Researcher: What surface does this minibinder cover on methylglyoxal synthase from Maridesulfovibrio salexigens?

The target: MSKVKNIAVVAHDNCKKELLDFVDCNHNILSRHNLVATGTTGGLVEKMIMERVEQKADEGYEFKPVNRMKSGPLGGDQQLGAMISEGKIDVLIFFWDPMQPQPHDVDVKALLRLAVLYNIPTASNRSTAEFLISSPFFEGEFQRKETDFSSYTQRKL

The starting binder: SEEEERAMQEERLEYFMRYLRRRIERRGGDTEDAREQYRKQRHHFDEDFLDEVERRFEELMEEFA

Folding the sequences together gives this model.
Amino acid sequence: MSKVKNIAVVAHDNCKKELLDFVDCNHNILSRHNLVATGTTGGLVEKMIMERVEQKADEGYEFKPVNRMKSGPLGGDQQLGAMISEGKIDVLIFFWDPMQPQPHDVDVKALLRLAVLYNIPTASNRSTAEFLISSPFFEGEFQRKETDFSSYTQRKL
Amino acid sequence: SEEEERAMQEERLEYFMRYLRRRIERRGGDTEDAREQYRKQRHHFDEDFLDEVERRFEELMEEFA
Repeated sequence: MSKVKNIAVVAHDNCKKELLDFVDCNHNILSRHNLVATGTTGGLVEKMIMERVEQKADEGYEFKPVNRMKSGPLGGDQQLGAMISEGKIDVLIFFWDPMQPQPHDVDVKALLRLAVLYNIPTASNRSTAEFLISSPFFEGEFQRKETDFSSYTQRKL
Repeated sequence: SEEEERAMQEERLEYFMRYLRRRIERRGGDTEDAREQYRKQRHHFDEDFLDEVERRFEELMEEFA
């Protein structure tokens, strides 16, 4: 039995077109899961998914709006980081732009650090996202190994 | 903003009503499935927007009465 996953989709402005194309090409798979997105990316992804689901309304697809976080400047990255640390994100797809000037690098590093810390499957480019979504583990059973923090959380003063 | 949030709810409602209509049409006008989907999915709308959602849903049901 496939488990519905919480999939975060995030893109910097110059990467939004590529992210939207990825979502469109894979809407059959993605529409079966809970999508989380920040800012205007969330609205665009929701519109695209809803148009495809409307076209297939009698084929067993459910109406699933996107869980829309605030934009990055208004705290969306912090909202997403909180969800990651609480175990509420199963996959992170974050197309970020390496050519943009700082200060965006701090926000990218913060999210990616959390994804590493909590062992979240992560794609930062289209190629990796294609590999992830093609995996039998994307919709199938996958027991992500949880990081053991006991040596850190149980340390004495 | 409040304007952006309202616009999002209105767009979502437009797609939801078209989604329900297509399900009714594919079932020869039988509305029972659409009513079930409405009950399951209405929680996706903000509480202060539910009066508008209900009005649109009842209009759709009357269309196929």

Modeller: It covers a helix and the adjoining loop and strand, where hydrophobic side chains lie among charged ones. Its first helix makes most of the contacts. All structures and binding outcomes here are computed, not measured.

Researcher: What does H44Q do?

Modeller: His44, in the binder's second helix, rests on target Pro65. Predicted binding is slightly weaker, so the starting design remains the incumbent, our best so far. No reliable pose emerges; perhaps glutamine replaces the ring's packing poorly.

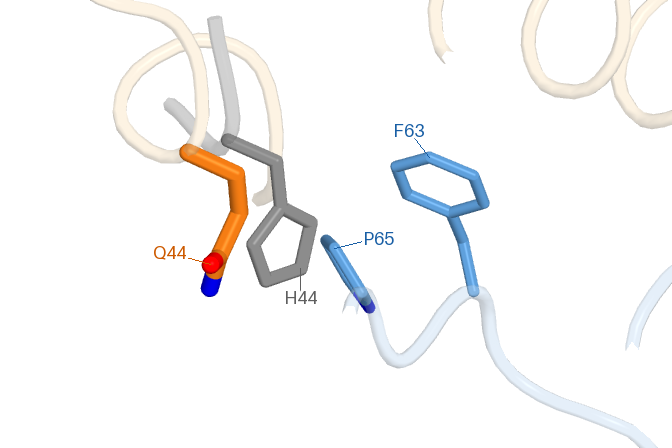
H44Q beside target Phe63 and Pro65, with the old side chain gray, the new orange and target residues blue. Each close-up shows one of several predicted models, with close polar atoms joined by dashes; the description keeps to bonds found in a majority of the models.

Researcher: And Y15N, in the first helix?

Modeller: Tyr15 touches target Met50 and hydrogen-bonds to Glu51. Predicted binding is about unchanged, and the incumbent stays. In a shifted pose, asparagine hydrogen-bonds to target Glu46 and touches Met50 and Phe63. Gains and losses elsewhere may cancel.

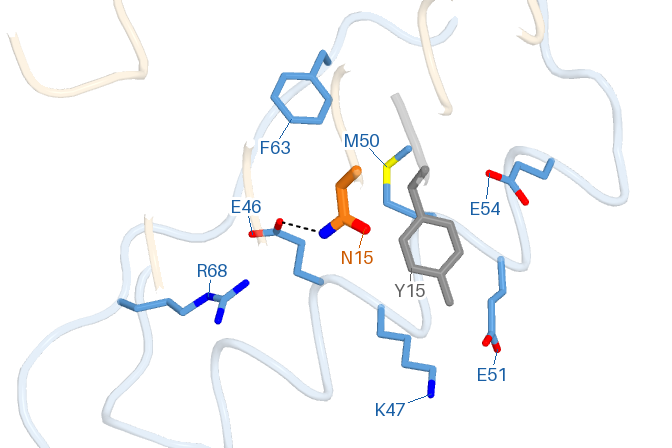
Y15N among target Glu46, Met50, Glu51 and Phe63.

Researcher: What about the charge reversal R12D?

Modeller: Arg12, in the first helix, forms a salt bridge with target Glu46 and lies against Phe63 and Pro65. The modelled interface improves, making this the incumbent. Aspartate pairs with target Arg68, as does binder Glu11, which may outweigh repulsion from the target's nearby Glu46.

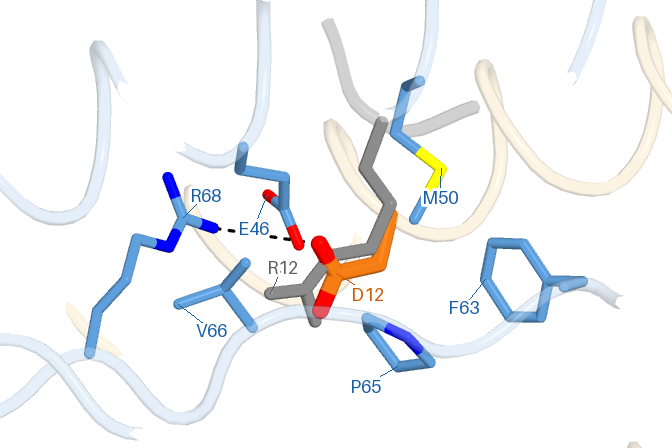
R12D near target Glu46, Pro65 and Arg68.

Researcher: How does H44Y fare?

Modeller: His44 now touches target Phe63 and Pro65. The predicted effect is negative, so histidine stays. Tyrosine retains both contacts and adds a hydrogen bond to target Lys64, leaving the decline unexplained.

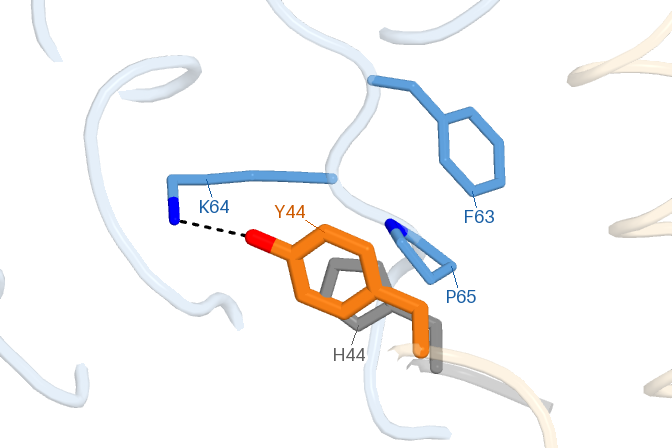
H44Y beside target Phe63, Lys64 and Pro65.

Researcher: And R23L?

Modeller: Arg23, further along the first helix, hydrogen-bonds to the target backbone at Ala57 and Asp58. This variant is predicted to bind far worse and is dropped. Its pose is uncertain, but a leucine side chain cannot donate those bonds.

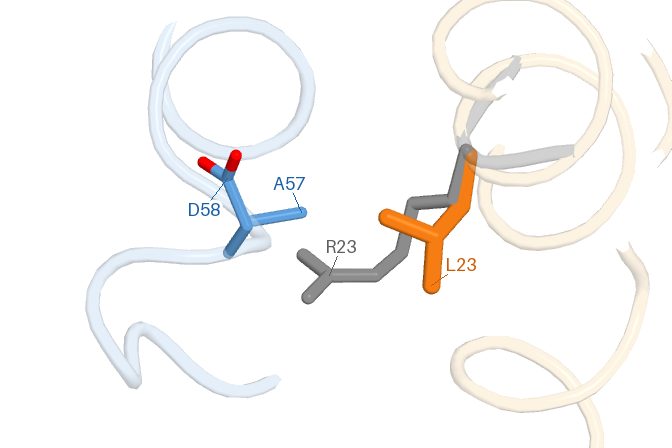
R23L near target Ala57 and Asp58, with the old binder laid onto the new pose.

Researcher: What about R23K, R26K, Q41H and M61E together?

Modeller: Besides Arg23's backbone bonds, binder Arg26 bonds to the backbone of target Gln55 and pairs with Asp58. Second-helix Gln41 touches target Phe63, while third-helix Met61 has no steady partner. The modelled interaction gets much weaker, and the incumbent stays. There is no dependable pose, and no single edit can be blamed.

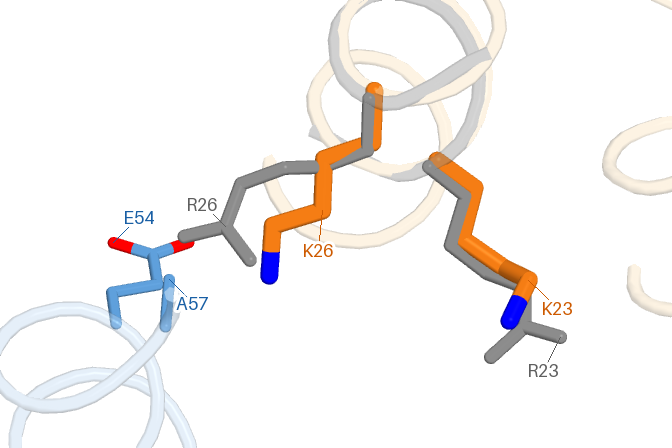
R26K and R23K near target Glu54 and Ala57, with the old binder laid onto the new pose.

Researcher: What happens with M8R?

Modeller: First-helix Met8 lies against target Arg68 and makes a backbone hydrogen bond with it. The modelled interface deteriorates, so methionine stays. The new arginine still touches Arg68, and the neighbouring positive charges probably repel.

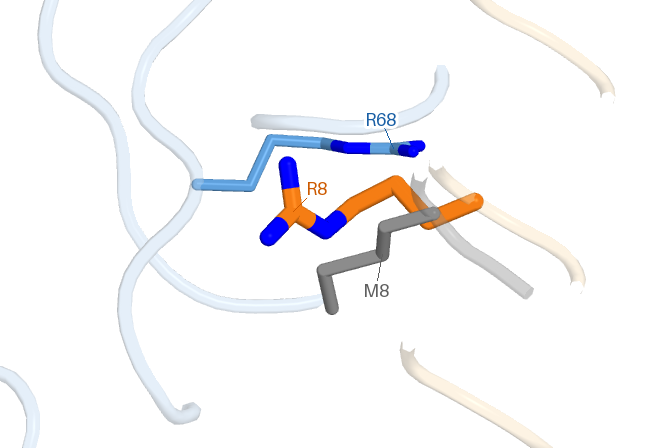
M8R beside target Arg68.

Researcher: And R22Y?

Modeller: Arg22, in the same helix, touches target Ala57. Predicted binding is far weaker, and the edit is discarded. Without a trustworthy pose, the cause is unclear.

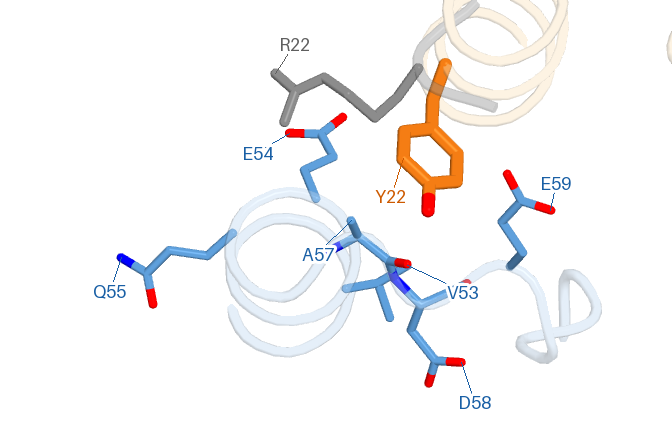
R22Y near target Glu54, Ala57 and Asp58.

Researcher: The next step combines D12R, Y15F, Q41Y and H44Y. What follows?

Modeller: Beforehand, Asp12 pairs with target Arg68, Tyr15 touches target Glu46 and Met50, and binder Gln41 and His44 both meet target Phe63. The combination is predicted to bind better and becomes the incumbent.

The pose shifts. Restored Arg12 pairs with target Glu46 and bonds to the backbone of Val66. Phe15 nestles among target Met50, Glu54, Tyr61 and Phe63. Tyr41 hydrogen-bonds to target Glu62, and both new tyrosines touch Phe63. Aromatic packing plausibly helps, though this step isolates no edit. Since H44Y alone is unfavorable, context may matter.

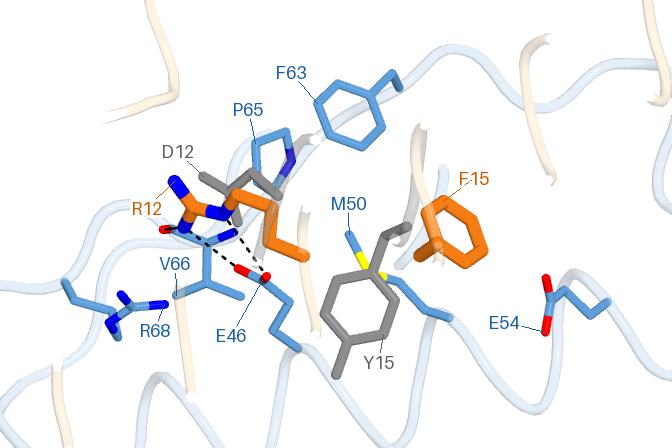
Y15F and D12R among target Glu46, Met50, Phe63 and Arg68.

Researcher: What does F15Y do by itself?

Modeller: Phe15 sits against target Met50, Glu54, Tyr61 and Phe63. The modelled interface deteriorates sharply, so phenylalanine stays. Tyrosine leaves both target rings, touching Lys47 and hydrogen-bonding to Glu51. Its hydroxyl probably favors a polar partner over that aromatic site.

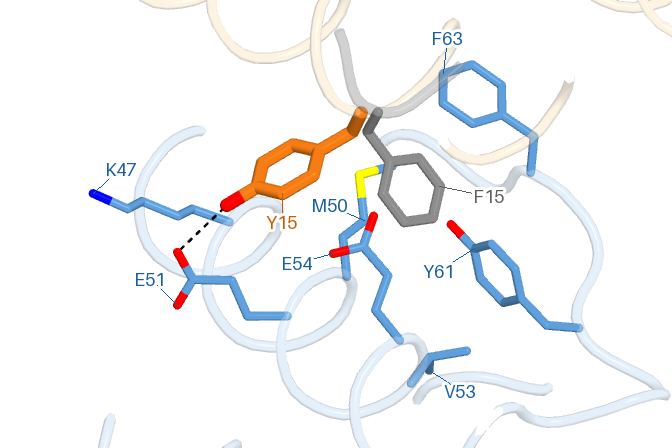
F15Y among target Lys47, Glu51, Tyr61 and Phe63.

Researcher: And E4L?

Modeller: Glu4, near the binder's N terminus, only grazes target Thr40. The predicted effect is slightly positive, and the edit joins the incumbent. Leucine makes no lasting target contact, so the contacts do not explain the gain.

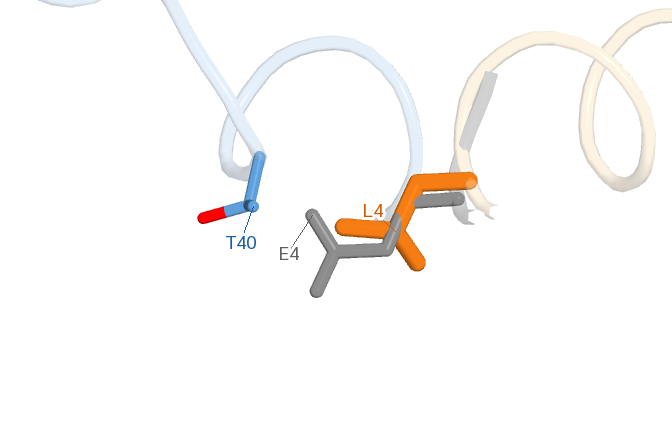
E4L near target Thr40.

Researcher: How about E5S, Y19W, R22W and R26K?

Modeller: All lie in the first helix. Glu5 pairs with target Arg68, while Tyr19 lies along target Tyr61, Glu62 and Phe63, bonding to the latter's backbone. Binder Arg22 now lacks a steady partner, and Arg26 touches target Glu59. The modelled interaction gets weaker, so none is kept.

Serine only brushes Arg68, and Trp19 keeps the ring contacts but loses the backbone bond. Those losses may outweigh Trp22's packing against target Ala57 and Glu59 and Lys26's salt bridge to that glutamate, though the effects cannot be separated.

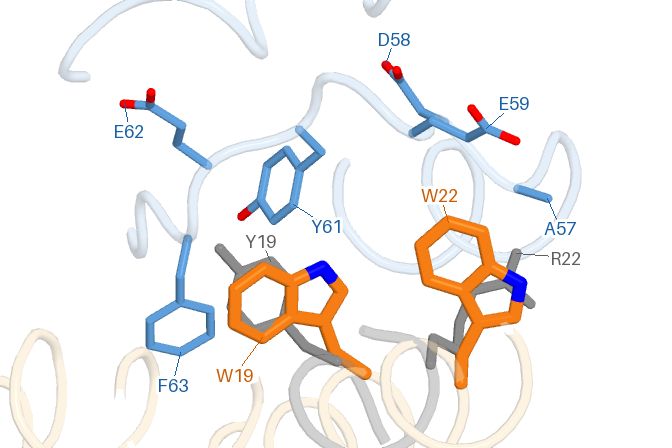
Y19W and R22W near target Ala57, Glu59, Tyr61 and Phe63.

Researcher: What does Y44W do?

Modeller: Tyr44 rests on target Phe63 and Pro65. Predicted binding is much weaker, and tyrosine stays. Tryptophan also reaches target Glu46 and Met50, but the pose shifts, separating binder Glu5 from target Arg68 and binder Arg12 from target Phe63. The larger ring may push the first helix out of place.

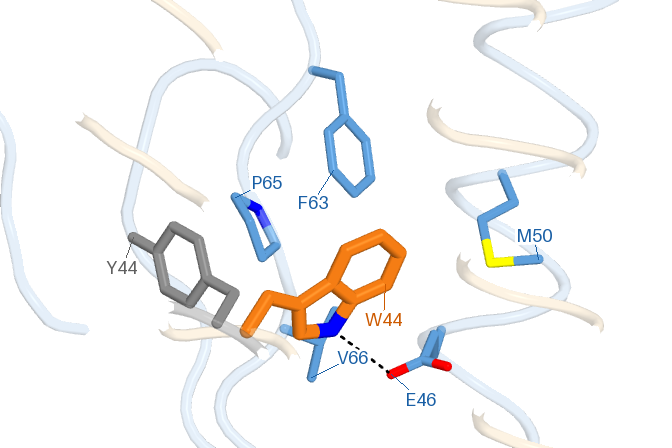
Y44W among target Glu46, Met50, Phe63 and Pro65.

Researcher: And F15Y, R26K, Y41H and D46P together?

Modeller: Phe15 occupies its aromatic site, Arg26 touches target Glu59, and Tyr41 bonds to target Glu62. Asp46, in a binder loop, has no steady target contact. The predicted effect is strongly negative, leaving the incumbent in place. Tyr15 abandons the target's rings, Lys26 touches target Asp58, His41 bonds to the backbone of target Phe63, and Pro46 gains no partner. F15Y may contribute, given its effect alone.

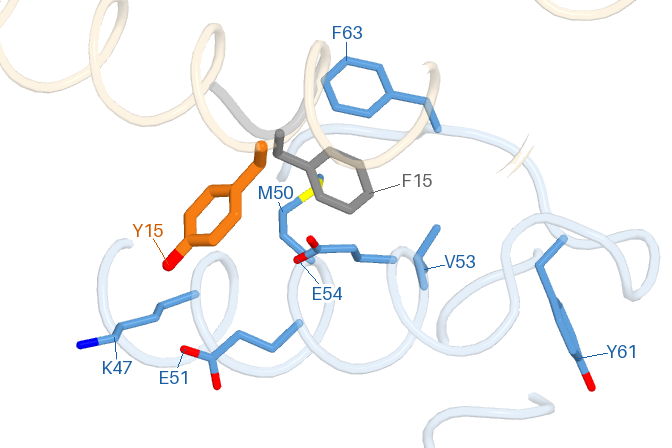
F15Y near target Lys47, Met50, Glu51 and Phe63.

Researcher: What about F15Y alone, now with binder Leu4 present?

Modeller: Phe15 still touches target Met50, Glu54, Tyr61 and Phe63. The variant is predicted to bind far worse and is dropped. Tyrosine again trades the rings for a hydrogen bond to target Glu51, supporting the hydroxyl explanation.

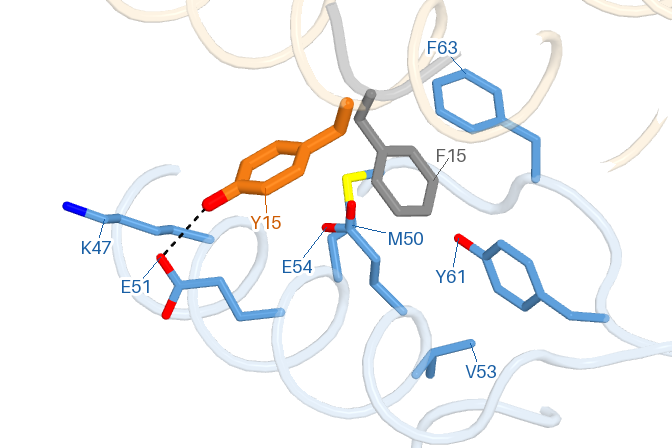
F15Y beside target Met50, Glu51, Tyr61 and Phe63.

Researcher: And R18H?

Modeller: First-helix Arg18 forms a salt bridge with target Glu54. The modelled interaction gets far weaker, so arginine stays. Histidine hydrogen-bonds to Glu54, while binder Phe15 loses target Tyr61. Being shorter and mostly neutral, histidine probably anchors the helix less well.

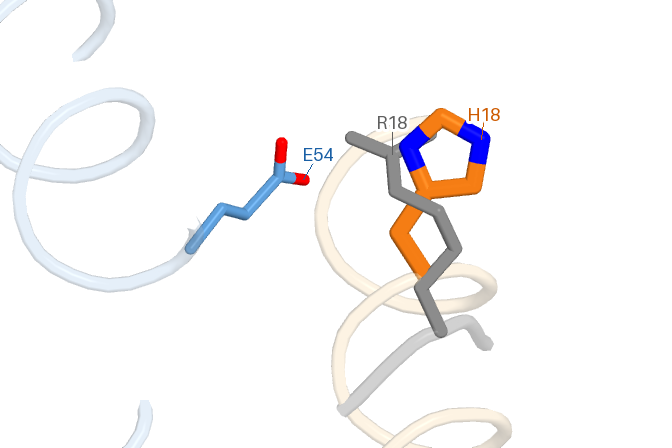
R18H beside target Glu54.

Researcher: Which design is best overall?

Modeller: The incumbent carrying E4L, Y15F, Q41Y and H44Y: SEELERAMQEERLEFFMRYLRRRIERRGGDTEDAREQYRKYRHYFDEDFLDEVERRFEELMEEFA

It is predicted to bind far better than the start, with moderate confidence in its interface.

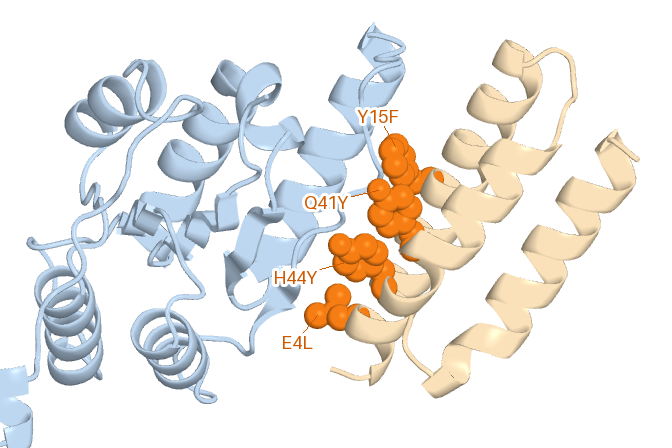
The final complex, with the target pale blue, the binder pale orange and side chains differing from the start as orange spheres.

Researcher: What does this target want from a binder?

Modeller: The predictions favor aromatic rings around target Phe63, supplied by binder Phe15, Phe16, Tyr19, Tyr41 and Tyr44. Complementary charges border them: binder Glu5, Arg12 and Arg18 pair with target Arg68, Glu46 and Glu54, respectively, although aspartate at 12 suits an earlier pose.

Single edits most clearly support phenylalanine over tyrosine at binder position 15, arginine over histidine at 18, and tyrosine over tryptophan at 44. In the earlier pose, the predictions also disfavor leucine at 23, tyrosine at 22, and a positive charge at 8 beside target Arg68. They favor preserving the aromatic cluster and its salt bridges over adding a hydrogen bond that disturbs them.